Biochemist: The target is exodeoxyribonuclease III from Ovalentaria: MFKFNIVTWNVHGIRSQTKRVKIMDYVSKLKADILLLQETHLLQSEEKSLSDSNYSIIFSSCYNSRQRGVSILVHKRVPFTLNSTLRFLFHQ

The starting minibinder is: MEYTEEEQELFLELLQVIQKLIKRAERELSPGSKKNYDFEFSSNGRKIKVRMEIRVVEVPDENDKVIVLRVTDISDEEEEKEEEEQ

A model of the two together, with the target as the first chain:
Amino acid sequence: MFKFNIVTWNVHGIRSQTKRVKIMDYVSKLKADILLLQETHLLQSEEKSLSDSNYSIIFSSCYNSRQRGVSILVHKRVPFTLNSTLRFLFHQ
Amino acid sequence: MEYTEEEQELFLELLQVIQKLIKRAERELSPGSKKNYDFEFSSNGRKIKVRMEIRVVEVPDENDKVIVLRVTDISDEEEEKEEEEQ
Repeated sequence: MFKFNIVTWNVHGIRSQTKRVKIMDYVSKLKADILLLQETHLLQSEEKSLSDSNYSIIFSSCYNSRQRGVSILVHKRVPFTLNSTLRFLFHQ
Repeated sequence: MEYTEEEQELFLELLQVIQKLIKRAERELSPGSKKNYDFEFSSNGRKIKVRMEIRVVEVPDENDKVIVLRVTDISDEEEEKEEEEQ
């Protein structure tokens, strides 16, 4: 049997480093295994800014700095074999 | 931690249900509320029972709603089959 936590959050723009640190700290306290962020407003060149020591980005879709943007992150404790298949579940 | 191929397929089926529950929770649950779901489905001749807690959390200082799903129990049982005592 396994247990896991999924957190989904519309962050309303996350280009501020201060906001990114705060959000990632909070989701870690929620013990998120899989993290779904919406409305990131990140440019493609900025998508790595969500990575930290505990989470890997498995999917990112960027539009522009004012609208949309989706990122899916998975905690590194989650087995690697799930990464490619999680993309199917959260892709439009 | 590694999962077998069978476990990976069951996990993917469960995540499809979870996506639907997330969308439902966004429409139906108020901040500070939570709801437990028990459901079952059959997969590969096994009955899968799932217990899940969905809660909506307000983030201090952000006035945002965050949806947290916690899978609290997954169990499987072989479906009863007619067993020939042979």

Structural biologist: Every structure and binding effect here is a computational prediction, with none measured in a laboratory.

Biochemist: The first trial is D61E. How does it alter the interaction with the target?

Structural biologist: The predicted interaction is essentially unaltered. Asp61, in a binder loop, only grazes the target's Lys22, and the longer glutamate finds no lasting partner. The charge is the same and there is little contact to lose. The starting design remains the parent sequence.

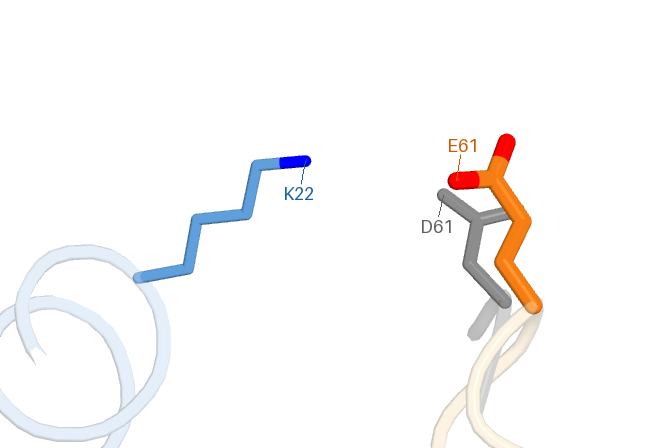
D61E near the target's Lys22, with the old side chain in gray, the new one in orange and target residues in blue. Dashes in these pictures mark polar contacts in a single prediction; a bond that most other predictions lack is treated as absent in the text.

Biochemist: Compare V59P with the parent sequence. Which binds more tightly?

Structural biologist: The V59P variant is predicted to, and it becomes the parent sequence. In that same loop, proline rests against the target's Trp9 and Tyr26, as valine does. Its ring suits aromatic faces and restricts the backbone, so it may hold the loop in a favorable shape. That apparently outweighs the binder's Phe11 losing touch with the target's Phe2.

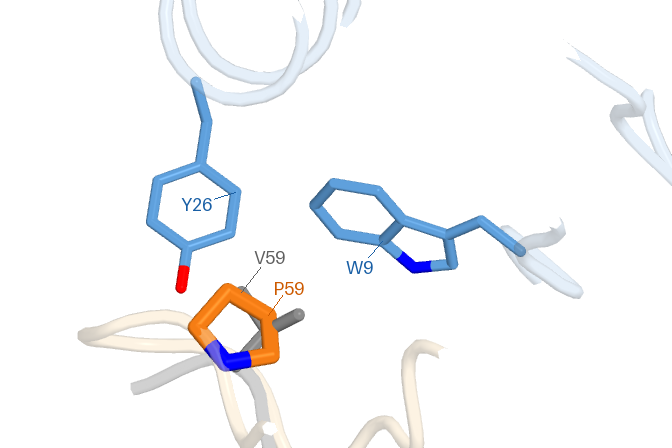
V59P with the target's Trp9 and Tyr26.

Biochemist: Give me a call on L14R: keep, cut or indifferent?

Structural biologist: Indifferent; predicted binding is flat, so leucine stays. Leu14, in the binder's first helix, lies against the target's Phe4. With arginine the pose shifts: the new side chain meets the target's Phe90 and His91, and the binder's Leu69 picks up the target's Ile6. One set of contacts seems to pay for the other.

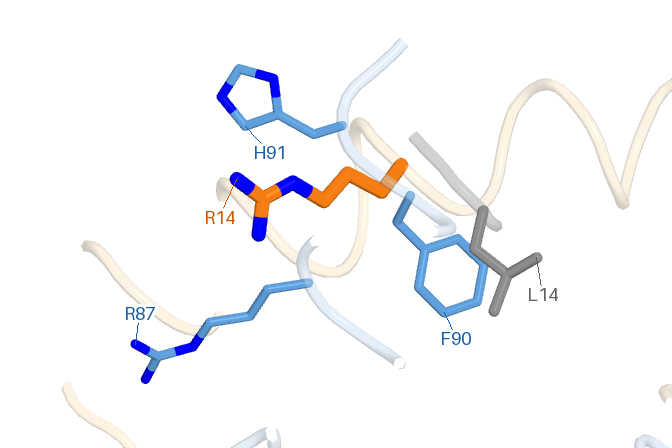
L14R with the target's Arg87, Phe90 and His91, the old binder overlaid on the new pose.

Biochemist: Does P59I strengthen or weaken the complex?

Structural biologist: It weakens the modelled complex. Isoleucine still touches the target's Trp9 and Tyr26, and the binder's Ile74 even gains the target's Phe2. Since valine and isoleucine both reach the aromatic pair yet trail proline, the advantage probably lies in proline's shape or rigidity.

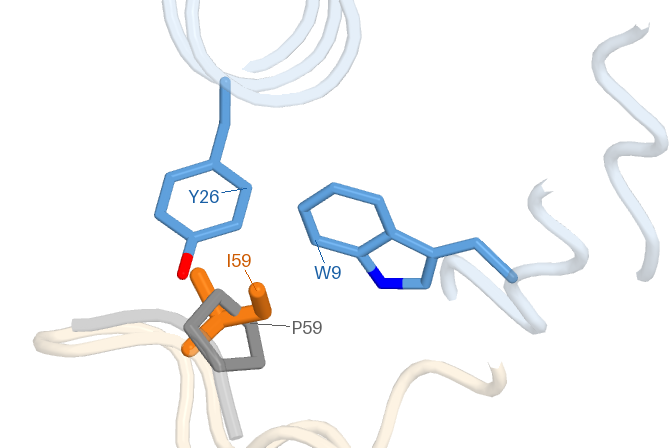
P59I with the target's Trp9 and Tyr26.

Biochemist: Is P59T better, worse or the same as the parent sequence?

Structural biologist: Worse, by prediction. Threonine has no stable hold on the target's Trp9 or Tyr26. The binder's Pro60 also lets go of the target's Tyr26, and its Val68 of Leu30, although its Ile74 gains Phe2. A more polar, less constrained residue seems to unseat the loop, so Pro59 stays.

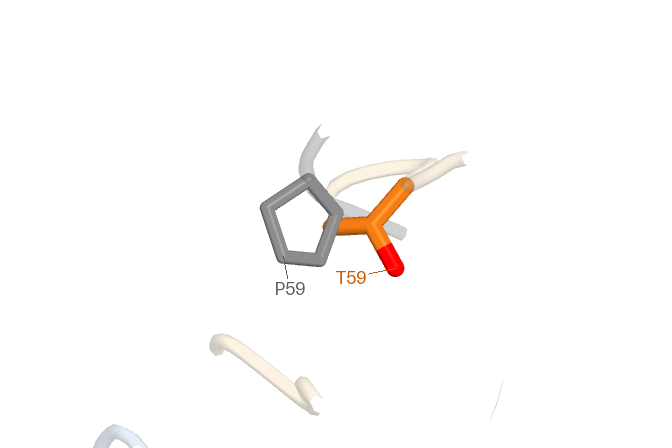
P59T, the old binder overlaid on the new pose, with no target residue near enough to draw.

Biochemist: Suppose E2P is introduced. What happens to binding?

Structural biologist: It is predicted to improve, and the mutation is carried forward. Glu2, in the binder's opening loop, leans on the target's Thr81, whereas proline merely brushes Ser84. The gains are nearby: the binder's Tyr3 hydrogen-bonds to the target's Thr81 backbone, and its Tyr3 and Phe11 both settle against the target's Thr85. Proline may help by positioning its neighbors.

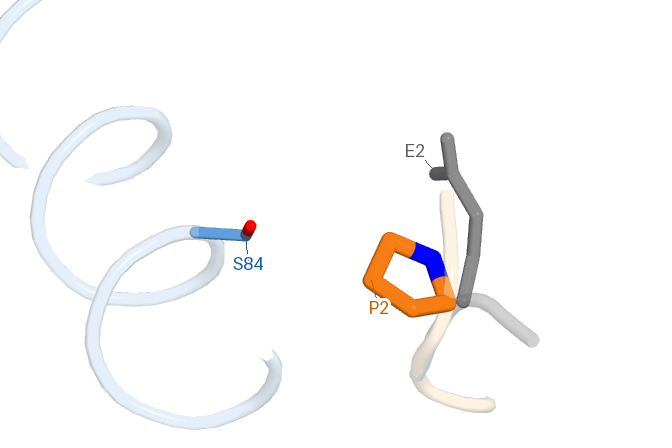
E2P with the target's Ser84, the old binder overlaid on the new pose.

Biochemist: How does Q8N+L69I+D73Q alter the interaction?

Structural biologist: The predicted interaction is enhanced, and all three join the parent sequence. Asn8, in the first helix, keeps glutamine's contact with the target's Phe88. In the binder's third strand, Ile69 keeps the backbone hydrogen bond to the target's Ile6 but loses leucine's packing there. Gln73 retains aspartate's contacts with the target's Met1 and Phe2 and adds a side-chain hydrogen bond to the Phe2 backbone. The binder's Val50 also reaches that phenylalanine. An amide can donate hydrogen bonds where a carboxylate cannot, which may help, but no single mutation can be credited.

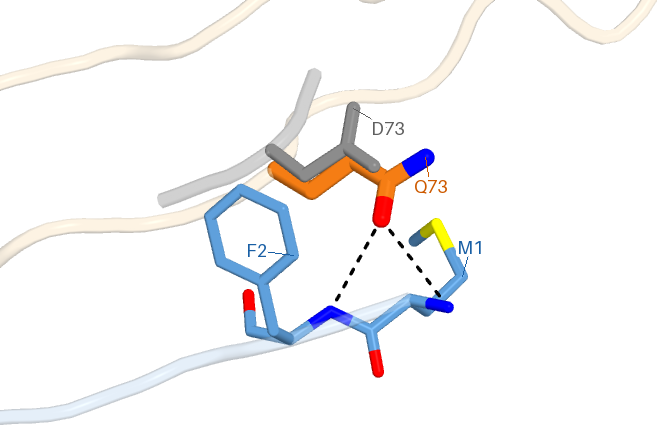
D73Q with the target's Met1 and Phe2.

Biochemist: Which binds more tightly, V57L or the parent sequence?

Structural biologist: Neither; they look equivalent in the predictions. Valine and leucine at this spot in the binder's second strand both meet the target's Leu30. The extra carbon brings no new partner, and valine stays.

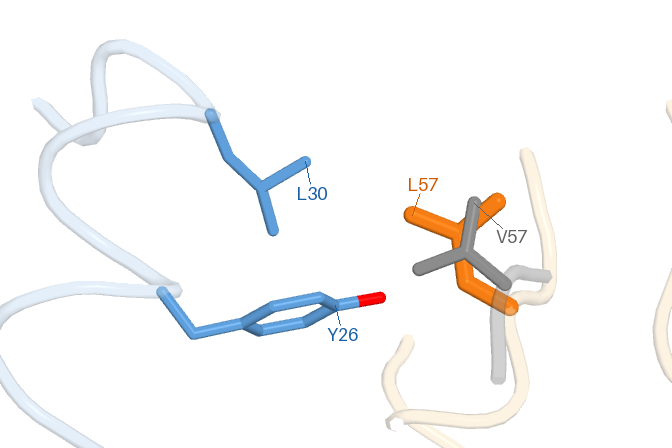
V57L with the target's Tyr26 and Leu30.

Biochemist: Keep, cut or indifferent on Q16E?

Structural biologist: Indifferent; computed binding is flat, so it isn't adopted. Neither side chain at this first-helix position engages the target, so the new charge has no evident partner. Elsewhere, the binder's Val57 gains the target's Tyr26, while its Tyr3 loses hydrogen bonds to the target's Thr81 and Leu82 backbone.

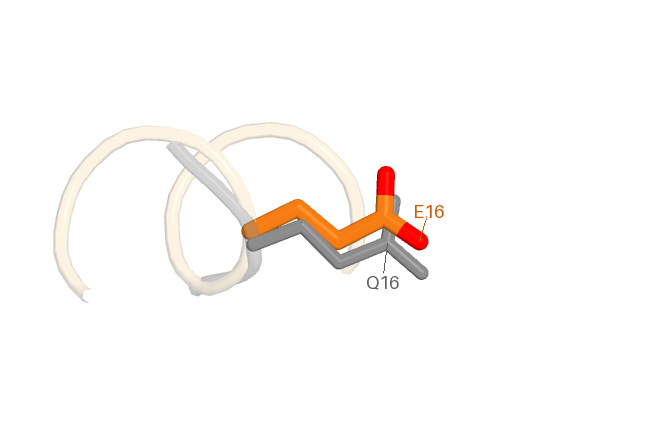
Q16E, with no target residue near enough to draw.

Biochemist: Does K23R strengthen or weaken the complex?

Structural biologist: It does neither in the model, and lysine stays. This swaps one positive residue for another at a first-helix position that makes no lasting contact. The binder's Tyr3 again loses its bond to the target's Thr81 backbone, at no apparent cost.

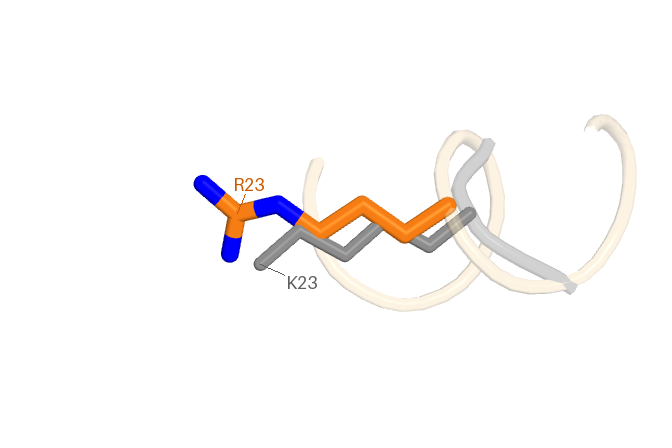
K23R, with no target residue within drawing range.

Biochemist: Is R55E better, worse or the same?

Structural biologist: Predicted to be about the same, so arginine stays. Arg55, in the second strand, just skims the target's Leu30, and glutamate doesn't engage at all, which may be why reversing the charge matters little. The binder's Ile69 gains packing with the target's Ile6, and its Arg70 no longer sits near the like-charged target Lys3, but its Tyr3 loses the bonds to the target's backbone.

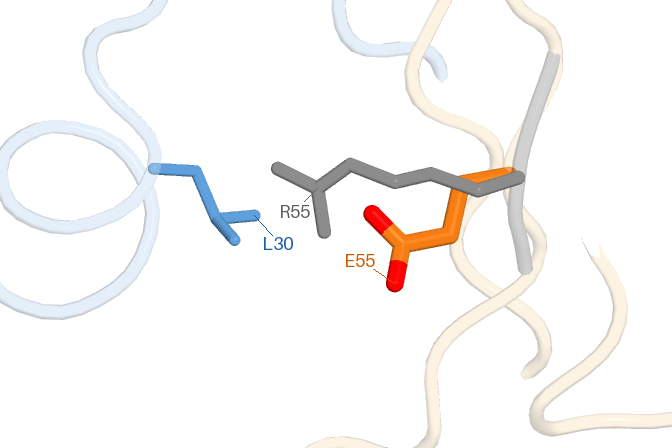
R55E with the target's Leu30.

Biochemist: What would happen to binding with D61S?

Structural biologist: Little change is expected, and aspartate stays. In the current parent sequence, Asp61 forms a salt bridge with the target's Lys22, which serine only grazes. The binder's Tyr3 bonds also go, as does its Gln73 bond to the target's Met1. The salt bridge seems to contribute little, perhaps because water competes for both charges.

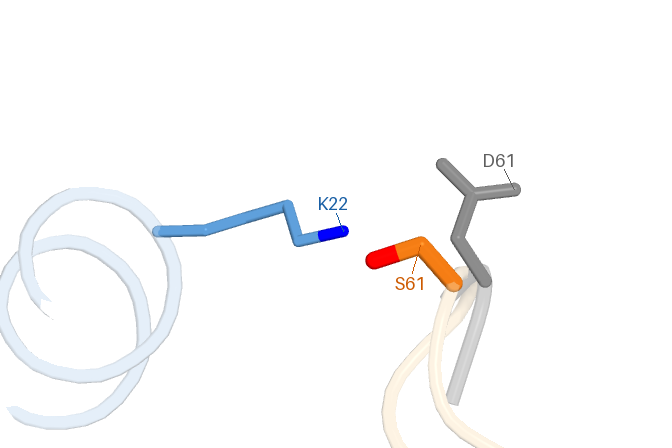
D61S with the target's Lys22.

Biochemist: How does Q73Y alter the interaction?

Structural biologist: The predicted interaction is diminished, so glutamine stays. Tyrosine keeps the backbone pairing and packing with the target's Phe2, but gives up contact with Met1 and glutamine's side-chain hydrogen bonds to both residues. The binder's Leu14 and Val50 also lose the target's Phe2, though its Thr72 gains Lys3. A slim amide probably fits this end of the strand better than a bulky ring.

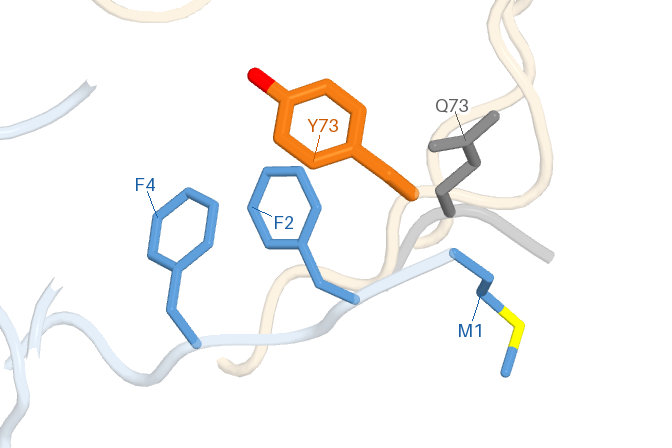
Q73Y with the target's Met1, Phe2 and Phe4.

Biochemist: Which binds more tightly, I18M+S42E+V68A or the parent sequence?

Structural biologist: The parent sequence is predicted to, so it stands. Met18, in the first helix, preserves contact with the target's Ile6, and position 42, in the first strand, is out of contact either way. Val68, in the third strand, nestles against the target's Val7 and Leu30, while alanine hardly reaches Ile6 and Val7. The binder's Asp64 also loses a hydrogen bond to the target's His12, and its Leu10 replaces Leu14 against the target's Phe2. Lost hydrophobic bulk at 68 is a plausible cause, but this trial doesn't isolate it.

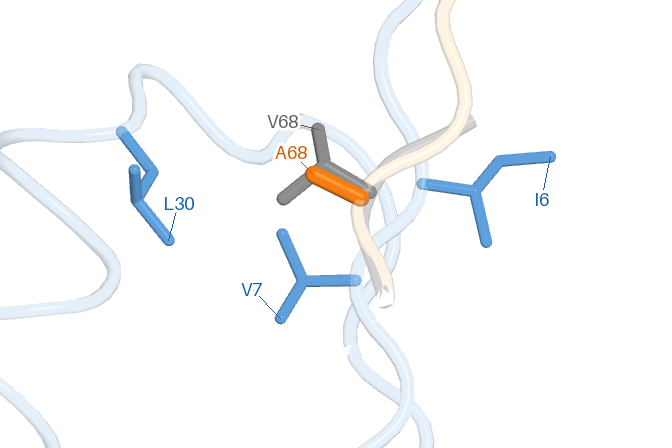
V68A with the target's Ile6, Val7 and Leu30.

Biochemist: What's your call on I67T?

Structural biologist: Cut; predicted binding worsens. Both residues, in the third strand, pair with the backbone of the target's Thr8 and touch its side chain. Threonine is smaller and more polar, so it may cover that patch less well. Farther off, the binder's Tyr3 loses its backbone partners and the target's Thr85, which the binder's Leu12 picks up. The local contacts alone don't explain the decline.

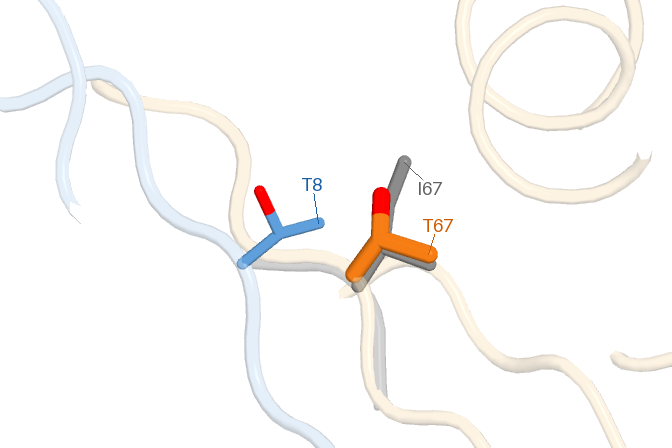
I67T with the target's Thr8.

Biochemist: Does I18V strengthen or weaken the complex?

Structural biologist: Neither, according to the predictions, and isoleucine stays. Valine still reaches the target's Ile6 from the first helix, so a slightly smaller hydrophobic residue seems sufficient. The binder's Tyr3 bonds to the target's backbone vanish again; they are often absent even when predicted binding holds.

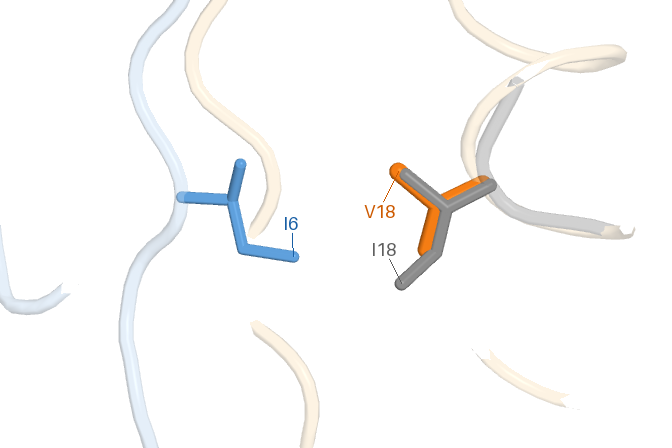
I18V with the target's Ile6.

Biochemist: Is V71W better, worse or the same?

Structural biologist: Far worse in the predictions, so valine stays. From the third strand, Val71 fits against the target's Phe2 and Phe4. Tryptophan keeps Phe2 and the backbone hydrogen bond to Phe4, but loses the packing against Phe4. The binder's Leu14 also loses the target's Phe2, and its Tyr3 bonds go. The indole is probably too large for the space beside these rings.

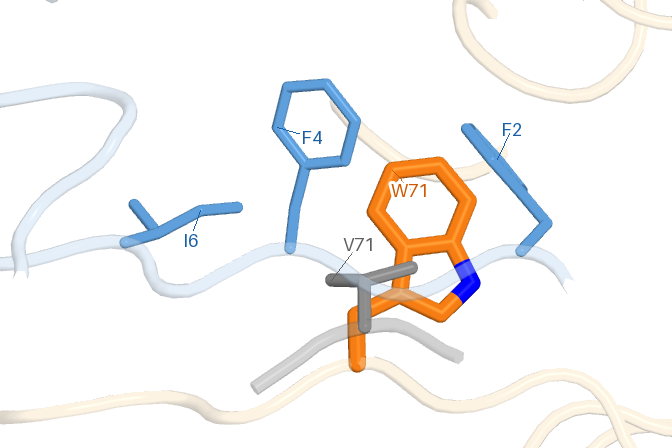
V71W with the target's Phe2, Phe4 and Ile6.

Biochemist: Suppose F11H+V57T+V71A is introduced. What happens?

Structural biologist: Binding is expected to weaken, so none is kept. His11, in the first helix, retains phenylalanine's contacts with the target's Leu82 and Thr85, though it is more polar. Thr57 leaves the target's Leu30 and only brushes Tyr26. Ala71 holds on to the target's Phe4 but loses Phe2. The binder's Tyr3 loses its backbone partners and the target's Thr85. Each mutation reduces hydrophobic character, and their effects can't be separated.

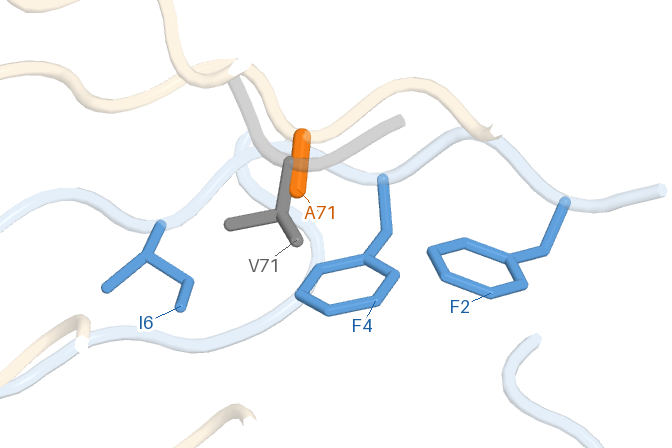
V71A with the target's Phe2, Phe4 and Ile6.

Biochemist: How does I22N alter the interaction?

Structural biologist: The predicted interaction is diminished, and isoleucine stays. Asparagine, in the first helix, keeps contact with the target's Thr8 and even adds a hydrogen bond to it. However, the binder's Ile67 stops nestling against that threonine, and its Tyr3 loses the bond to the target's Thr81 backbone. The new bond probably can't repay the loss of nonpolar packing, which fits the result with I67T.

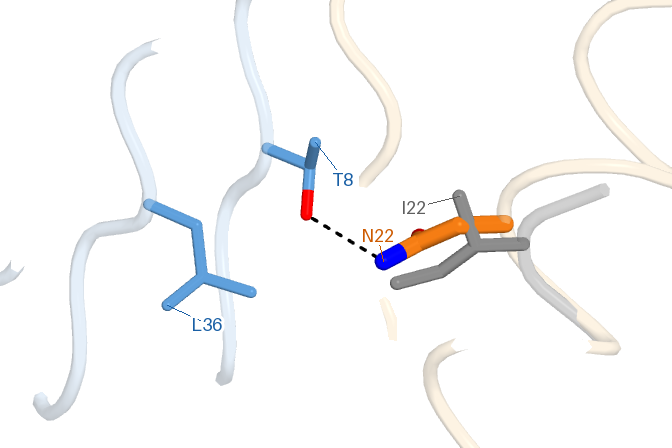
I22N with the target's Thr8 and Leu36.

Biochemist: Which design comes out best overall?

Structural biologist: The one carrying E2P+Q8N+V59P+L69I+D73Q. It is predicted to bind far better than the start, with a confidently modelled interface: MPYTEEENELFLELLQVIQKLIKRAERELSPGSKKNYDFEFSSNGRKIKVRMEIRVVEPPDENDKVIVIRVTQISDEEEEKEEEEQ

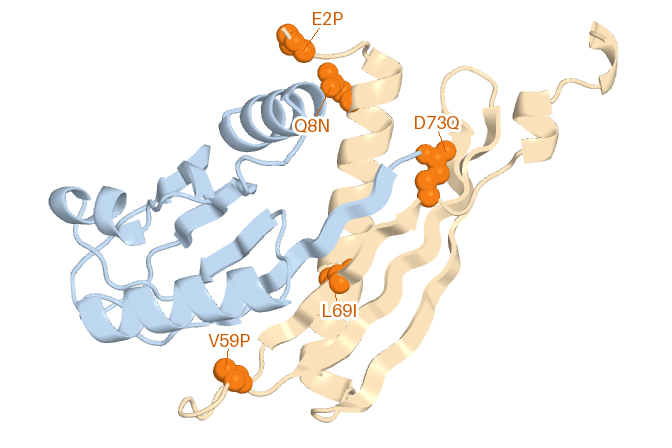
The whole final complex, with the target in pale blue, the binder in pale orange and side chains that differ from the start as orange spheres.

Biochemist: So what does this target want from a binder?

Structural biologist: The predictions favor a strand whose residues 67, 69, 71 and 73 pair with the target's backbone at Thr8, Ile6, Phe4 and Phe2. Around it they favor moderately sized hydrophobic side chains on the binder: valine at 71, isoleucine at 22 and 67, isoleucine or valine at 18, valine or leucine at 57, and probably valine at 68. Glutamine at 73 suits the backbone of the target's Met1 and Phe2.

They also favor proline at binder position 59, against the target's Trp9 and Tyr26, and at position 2, where it seems to help the binder's Tyr3 and Phe11 meet the target's helix around Thr85. The charge changes tried at binder positions 16, 55 and 61 offer no predicted gain. What they disfavor is a bulky aromatic at 71 or 73, replacing Pro59, or polar substitutes for the isoleucines around the target's Thr8, even one that adds a hydrogen bond.